# Tuning a nanobody against a MarR family regulator

The target is a bacterial transcriptional regulator of the MarR family, and the binder is a 122-residue nanobody. Every structure and binding effect described here comes from computation, not from measurement.

Target sequence: MTNDEIPEDVKRLISDRIDSVAQLEAIVLLHASPEQEWRLETVASRLYVSPRDATELLAILRQRGLLVASGDTEVVYRYGPSSDELARTVDRLVETYKQRLIPITKLIHSKPSRNVQRFADAFIMRRDG

Starting nanobody: QVQLQESGGGLVQPGGSLRLSCSASGSGFRFGNMGWYRQALGKQRELVANINGLEVTYYIDSVKGRFTISRDNAKNMVYLQMNSLKPEDTAVYFCNAQRYRGVTSGEADEYWGQGTQVTVSS

Co-folded model of the target and the binder:
Amino acid sequence: MTNDEIPEDVKRLISDRIDSVAQLEAIVLLHASPEQEWRLETVASRLYVSPRDATELLAILRQRGLLVASGDTEVVYRYGPSSDELARTVDRLVETYKQRLIPITKLIHSKPSRNVQRFADAFIMRRDG
Amino acid sequence: QVQLQESGGGLVQPGGSLRLSCSASGSGFRFGNMGWYRQALGKQRELVANINGLEVTYYIDSVKGRFTISRDNAKNMVYLQMNSLKPEDTAVYFCNAQRYRGVTSGEADEYWGQGTQVTVSS
Repeated sequence: MTNDEIPEDVKRLISDRIDSVAQLEAIVLLHASPEQEWRLETVASRLYVSPRDATELLAILRQRGLLVASGDTEVVYRYGPSSDELARTVDRLVETYKQRLIPITKLIHSKPSRNVQRFADAFIMRRDG
Repeated sequence: QVQLQESGGGLVQPGGSLRLSCSASGSGFRFGNMGWYRQALGKQRELVANINGLEVTYYIDSVKGRFTISRDNAKNMVYLQMNSLKPEDTAVYFCNAQRYRGVTSGEADEYWGQGTQVTVSS
């Protein structure tokens, strides 16, 4: 969006990996303390979402290479982008969000439901296969 | 049932100050984004300031340095401190809040207050 001055790589990151404002806020939260390890319940409390929603949120962000999990009996999460390039793009996303909160939020709100589209695509492939 | 109620508007001289408050009732879930919009006579409603659940703030250029948005998450309140008021700030000010429908969708429910009049006149 030219009028909002959102960098193109930030737009692509949102398009590819960020479906909701809750996911964005989780990234911002963990990015602010990149060495901190977070329990599920603490993330849920800070984002004001249910533990069930926090579980789903963290799983999605881990799958997309934005955070890491460790531990077996007490799983903890921390900021951990899967590549240096992704890390740099997330740095720009966080900075852009602080300066352009409304344009970033509107961009996320305007996205079609990725879960509905992904289910439809998966269903089509299974029926053909 | 979510309701937003503004207060704190009024008549003030140029250079004066007002503090707007907005309370949200009927919510068991906290709002993500909360903010203030304004509508001057004969004009479209425009964003003034926004604050998210992590207290990241945004302001339009015309109010930066003069207005401060803040929130009290325990009470579901949002505030707008307006300093150095100018006649062009005269408008009805509306509280806005968004409640997200989940963590996998960009969709949100949006709520508005009824508005409070701010008039800046000598």

The site is mostly helical. It takes in the target's stretch from D19 to L29, a loop carrying Y48 and V49, a helix patch from D53 to I60, and the segment from Y97 to S113. Numbering runs sequentially along each chain, with no antibody scheme. Each variant is built on the current lead, initially the starting nanobody, and every swap is in the binder.

Variant 1. L54Y+Y58F changes two CDR2 residues: L54 rests against the target's E25 and V28, and Y58 against its I102. Honestly, this mutant looks like a big step backward in predicted binding. The model cannot place it on the target with confidence, so there are no new contacts to read. The tyrosine may be too bulky, or the lost hydroxyl may matter, but the pair cannot tell us which.

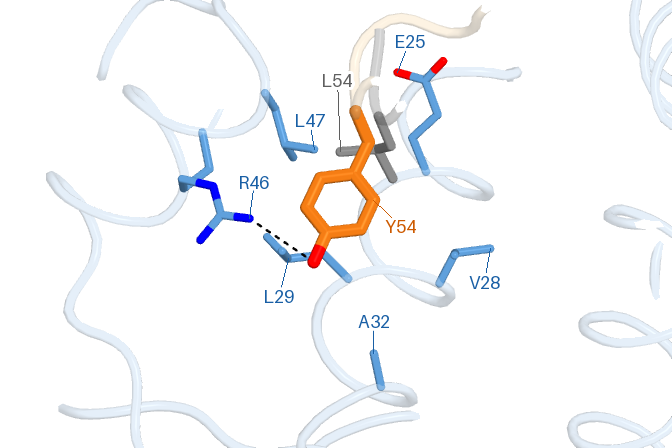
L54Y near target residues E25, V28, L29 and L47, with the old side chain in gray, the new one in orange and the target's residues in blue. Each close-up shows one of several predicted models, with close polar atoms joined by dashes; a bond that most other predictions lack is treated as absent in the text.

Variant 2. G53D adds an acid where the CDR2 glycine only grazes the target's E25. Compared with the current lead, it is predicted to preserve affinity. The aspartate sits near the like charge of E25, so there seems to be room for a side chain, though this one offers no attraction. The lead stays.

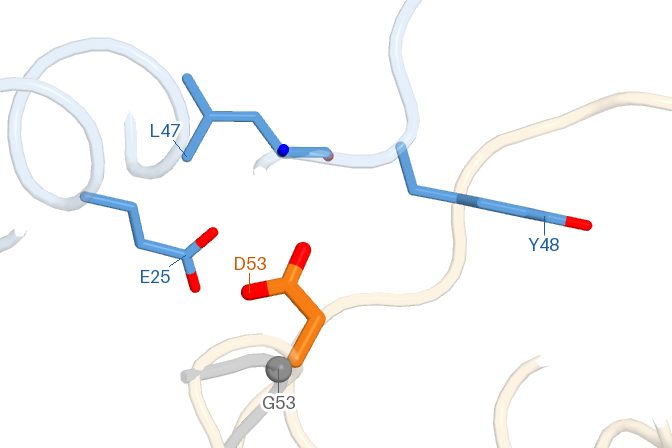
G53D beside target residues E25, L47 and Y48.

Variant 3. S105T adds a methyl group to a CDR3 serine that just brushes the target's D19 and S20. My guess from the prediction is that binding is unchanged. Threonine is equally peripheral, and the binder's Y100 loses touch with the target's H109 at no evident cost.

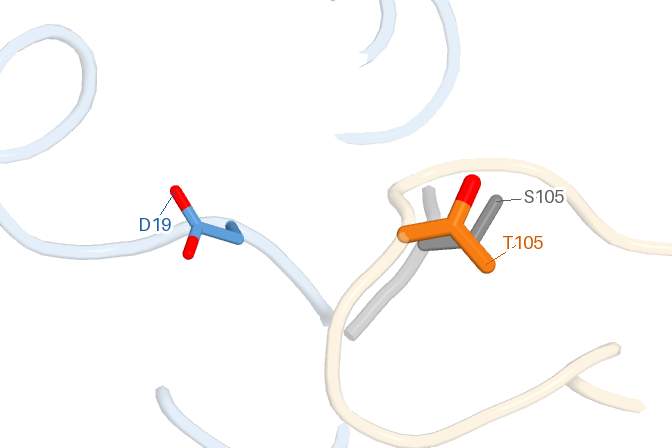
S105T next to the target's D19.

Variant 4. F29M replaces a CDR1 phenylalanine that has no consistent contact with the target. Predicted binding after the swap is about the same. Methionine finds no lasting partner either, which probably explains the indifference, and the binder's Y100 again slips off the target's H109.

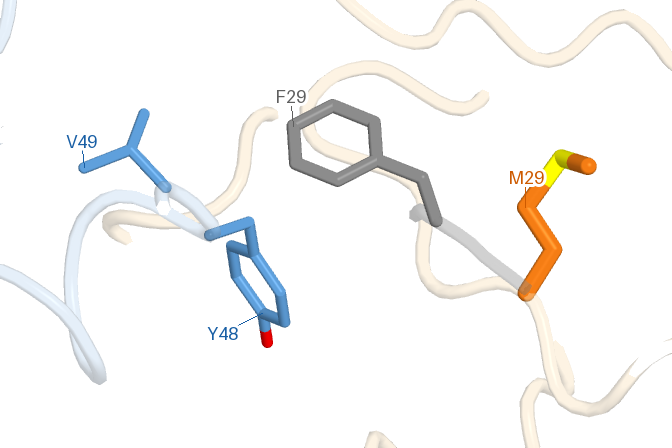
F29M with the target's Y48 and V49.

Variant 5. Y58E trades the CDR2 ring lying against the target's I102 for an acid. Honestly, the mutant looks like a large improvement in the prediction, and it becomes the current lead. The glutamate lies along the target's R100 and L101, forming a salt bridge with R100 and a hydrogen bond to the L101 backbone. Elsewhere, the binder's R30 pairs with the target's E25 and bonds to the target's L47 backbone, while the backbone of binder G53 bonds to E25. A carboxylate likely suits this spot because it can satisfy both a positive charge and an exposed backbone.

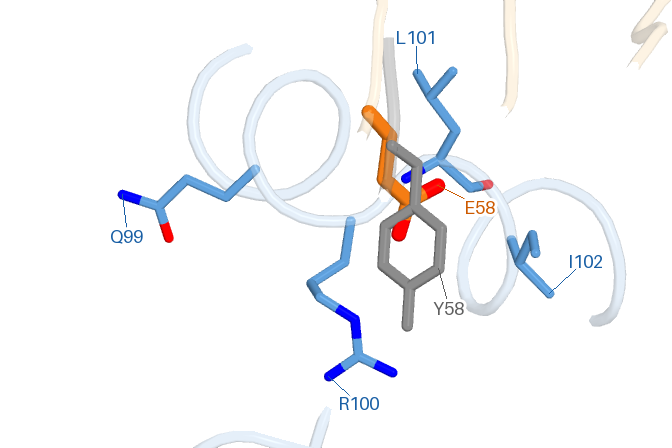
Y58E among target residues R100, L101 and I102.

Variant 6. V103K puts a long, charged side chain into CDR3. The valine nestles among the target's A22, D53, E56 and L57, with its backbone hydrogen-bonded to S20 and Q23. Compared with the current lead, V103K is predicted to reduce affinity sharply. Lysine makes a salt bridge with the target's E56 but gives up the valine's other contacts. The pose shifts, and despite some new contacts, the binder's E58 loses its bridge to the target's R100. The acidic patch apparently rewards a snug fit more than an opposite charge.

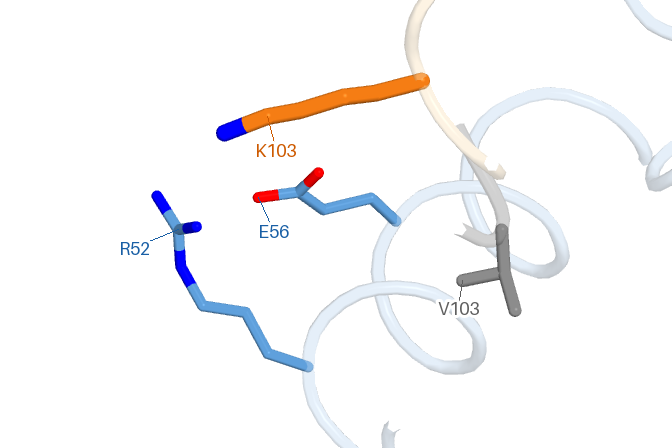
V103K with the target's R52 and E56, the old binder laid onto the new pose.

Variant 7. V56L+G106N alters CDR2 and CDR3 together. V56 touches the target's K98 and L101, while G106 uses its backbone to hydrogen-bond with the target's D19 backbone and with H109. My guess from the model is that the pair strengthens binding, and it becomes the current lead. Leucine lies against the target's Y97 and L101. Asparagine keeps the D19 bond, leans on the target's I108 and bonds to the backbone of I108 and K111. Either the larger hydrophobe or the added hydrogen bonds could be responsible.

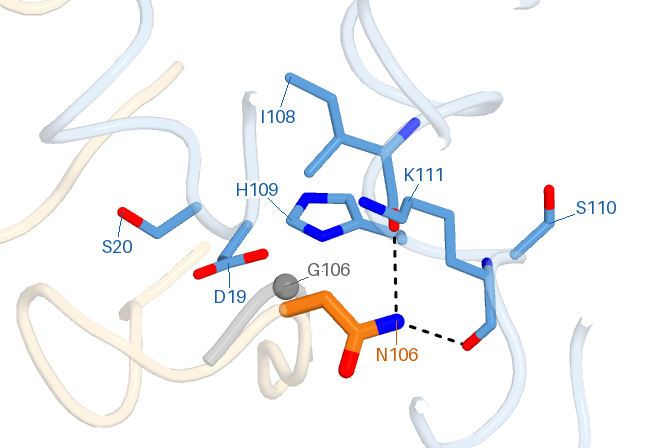
G106N with target residues D19, I108, H109 and K111.

Variant 8. N33L removes a CDR1 amide that hydrogen-bonds to the target's T105. Predicted binding after N33L is about the same. The new leucine meets the target's L101, while the binder's L56 shifts from L101 to K98. This looks like an even trade of a polar contact for a greasy one, and the lead keeps N33.

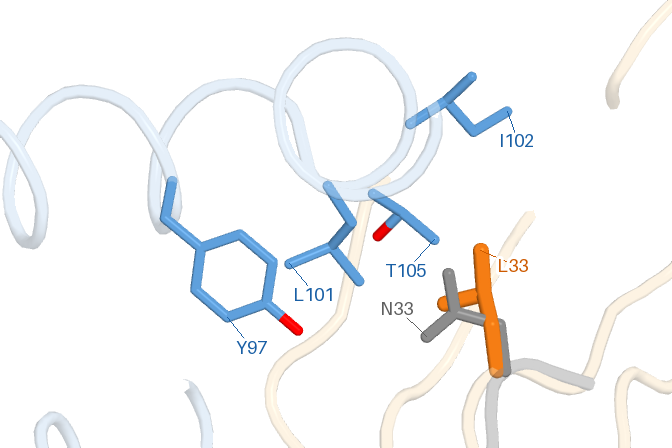
N33L near the target's L101 and T105.

Variant 9. T104F+D109Y brings two aromatic rings into CDR3, where T104 touches the target's E56 and D109 has no regular partner. Honestly, the mutant looks like a step backward for modelled binding. Phenylalanine reaches the target's I60 as well as E56, and tyrosine finds nothing lasting. Meanwhile, binder V103 loses the target's E56 and binder F29 loses the target's V49, a contact it has picked up in the lead. The ring at 104 may disturb its neighbor, though neither swap can be blamed alone.

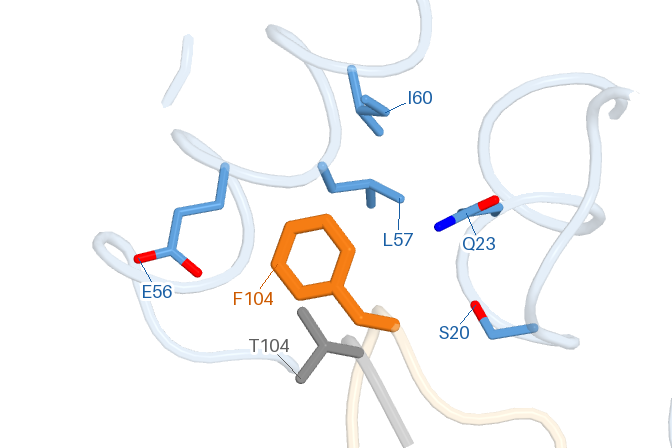
T104F with target residues E56, L57 and I60.

Variant 10. G53V replaces the glycine whose backbone now hydrogen-bonds to the target's E25. Compared with the current lead, it is predicted to enhance affinity, and it takes over as lead. Valine gives up that bond but settles against the target's E25 and Y48, and the binder's L56 moves from the target's L101 to K98. A small nonpolar side chain probably fills the space without the repulsion that aspartate brought.

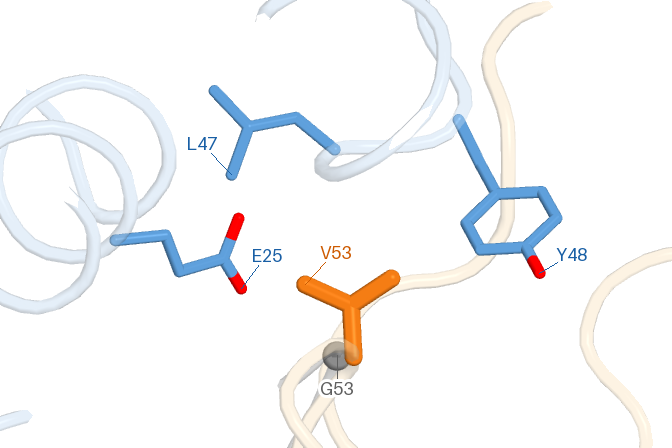
G53V beside the target's E25, L47 and Y48.

Variant 11. N106F swaps out the asparagine that touches the target's I108 and bonds to the backbone of D19, I108, H109 and K111. My guess from the computed result is that binding is unchanged. Phenylalanine keeps only the backbone bond to D19 and rests on the target's P112. Contact with the proline may make up for the lost hydrogen bonds.

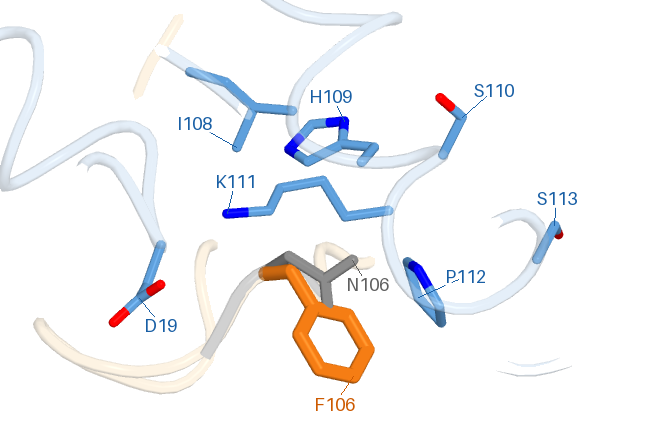
N106F with target residues D19, K111 and P112.

Variant 12. N106S shortens the same asparagine, which reaches the target's backbone from I108 to K111. Binding after N106S is expected to be the same. Serine holds the D19 backbone bond, touches the target's K111 and bonds to its backbone. The longer amide appears dispensable, and the lead does not change.

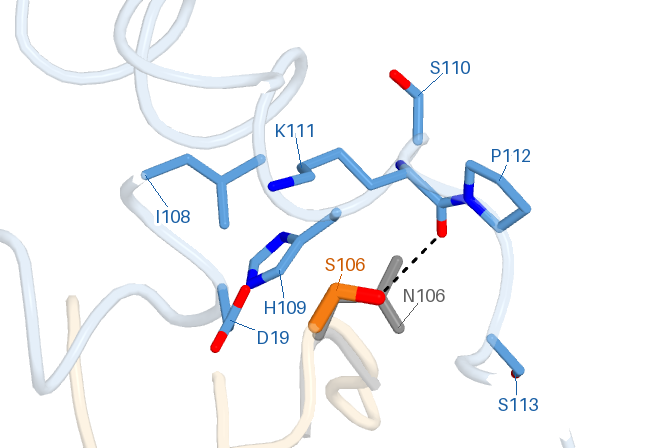
N106S with target residues D19, I108 and K111.

Variant 13. L54F enlarges the CDR2 leucine that now sits against the target's E25, V28 and L29. Honestly, the prediction makes this mutant look like a long step backward. The ring keeps those neighbors and adds the target's L47, but the binder's Y100 loses a hydrogen bond to the target's E25. Together with the tyrosine in variant 1, this suggests a hollow that fits leucine and accommodates rings poorly. Touching more residues need not mean fitting better.

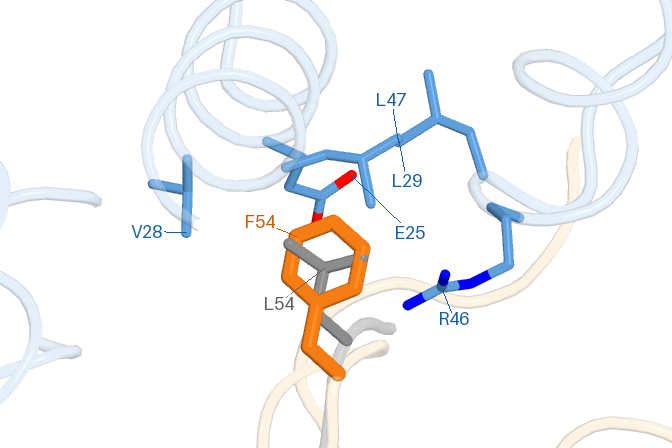
L54F among target residues E25, V28, L29 and L47.

Variant 14. N106T puts a branched alcohol in place of the asparagine lying by the target's I108. Compared with the current lead, it is predicted to preserve affinity. Threonine touches the target's D19 and K111 and bonds to the backbone of both. The D19 bond needs no particular side chain, which may be why this position is so forgiving.

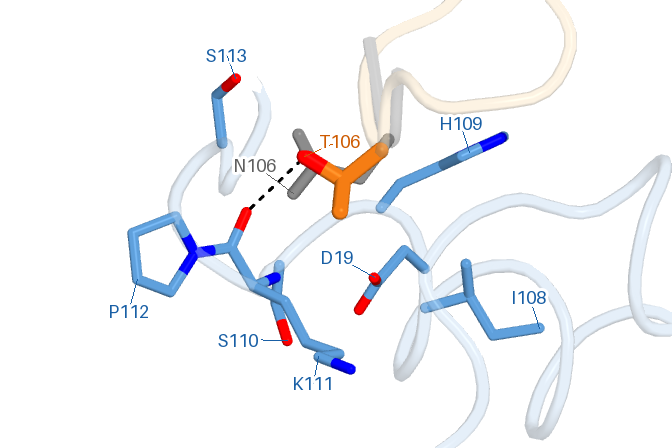
N106T with target residues D19, I108 and K111.

Variant 15. V103L+L56F enlarges two hydrophobes. V103 sits among the target's A22, D53, E56 and L57, and L56 lies against its Y97 and K98. My guess from the model is that the pair weakens binding. Phenylalanine adds the target's V28 and L101. Leucine keeps the backbone bonds to S20 and Q23 but loses the target's A22, and binder T104 comes off the target's E56. A poorer fit at 103 would echo the lysine result, though the ring at 56 could also be the cause.

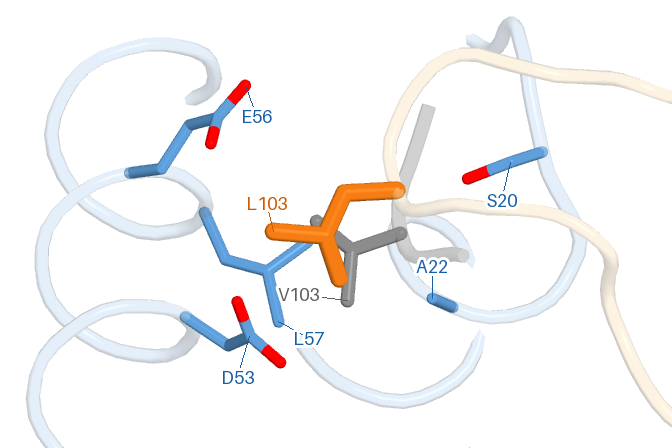
V103L with target residues A22, D53, E56 and L57.

Variant 16. S105T+A108D changes the CDR3 serine that skims the target's D19 and S20, and the alanine that rests on its H109. Predicted binding after these swaps is weaker. Threonine stays marginal, aspartate keeps the H109 contact and adds a hydrogen bond to it, and binder F29 loses the target's V49. Since S105T alone was neutral on an earlier lead, suspicion falls on A108D, but the contacts offer no clear explanation.

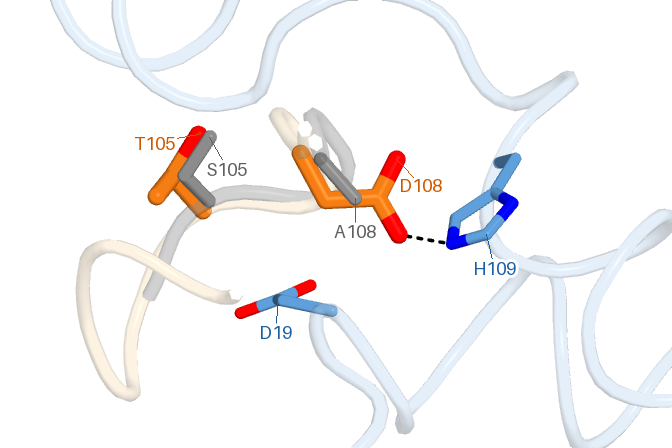
A108D and S105T with the target's D19 and H109.

Variant 17. N106G restores the original glycine, removing the side chain that reaches the target's I108 and K111. Honestly, the mutant looks like a wash in predicted affinity. Its backbone bonds to the target's D19 and H109. The binder's Q98 and Y100 also engage H109, although Y100 lets go of the target's E25. This hints that V56L supplied the gain in variant 7, with the caveat that the lead has since acquired V53. N106 stays.

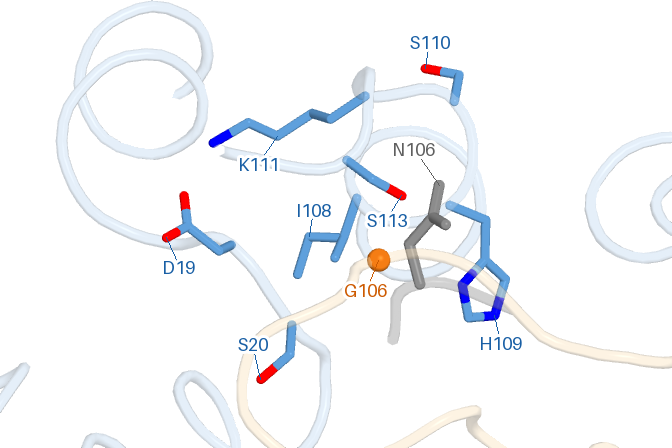
N106G with target residues D19, I108, H109 and K111.

Variant 18. N50F+Y59L alters two CDR2 residues: N50 touches the target's I102, and Y59 makes only glancing contact with its M1. Compared with the current lead, the pair is predicted to reduce affinity. Phenylalanine spreads over the target's L101, I102 and T105, while leucine has no stable contact. CDR3 gains contacts with the target's D19 and H109, but binder N33 loses its bond to target T105, binder E58 comes off target L101, and binder F29 off target V49. The ring may crowd out its neighbors, though Y59L could share the blame.

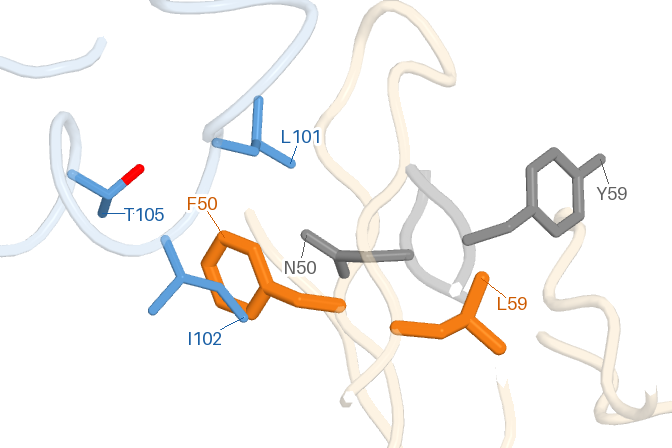
N50F and Y59L with target residues L101, I102 and T105.

The best design overall is variant 10, which carries G53V+V56L+Y58E+G106N. It is predicted to bind far better than the starting nanobody, and its modelled interface is confident.

Final nanobody: QVQLQESGGGLVQPGGSLRLSCSASGSGFRFGNMGWYRQALGKQRELVANINVLELTEYIDSVKGRFTISRDNAKNMVYLQMNSLKPEDTAVYFCNAQRYRGVTSNEADEYWGQGTQVTVSS

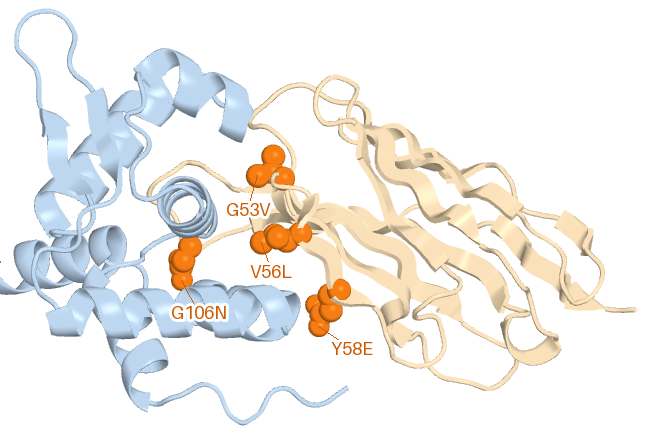
The whole final complex, with the target in pale blue, the binder in pale orange and the side chains that differ from the start as orange spheres.

So what does this target want? The predictions favor an acid at binder position 58, where it can meet the target's R100 and the backbone of L101 and I102. Beside it, they favor modest aliphatic side chains in CDR2: valine at 53 against the target's E25 and Y48, leucine at 54 against its E25, V28 and L29, and probably leucine at 56 against its Y97 and K98. In CDR3, they favor a compact valine at 103, tucked among the target's A22, D53, E56 and L57 with its backbone bonded to S20 and Q23. Binder position 106 keeps its backbone bond to the target's D19 with every side chain tried, and positions 29, 33 and 105 each tolerate the single swap tested.

The predictions argue most strongly against a ring at binder position 54 and a lysine at 103. Rings at 50, 56 and 104, leucine at 103 and an acid at 108 also merit caution, though each was tried only alongside another swap. Across this site, the models favor side chains that fit the available space and leave neighboring contacts intact.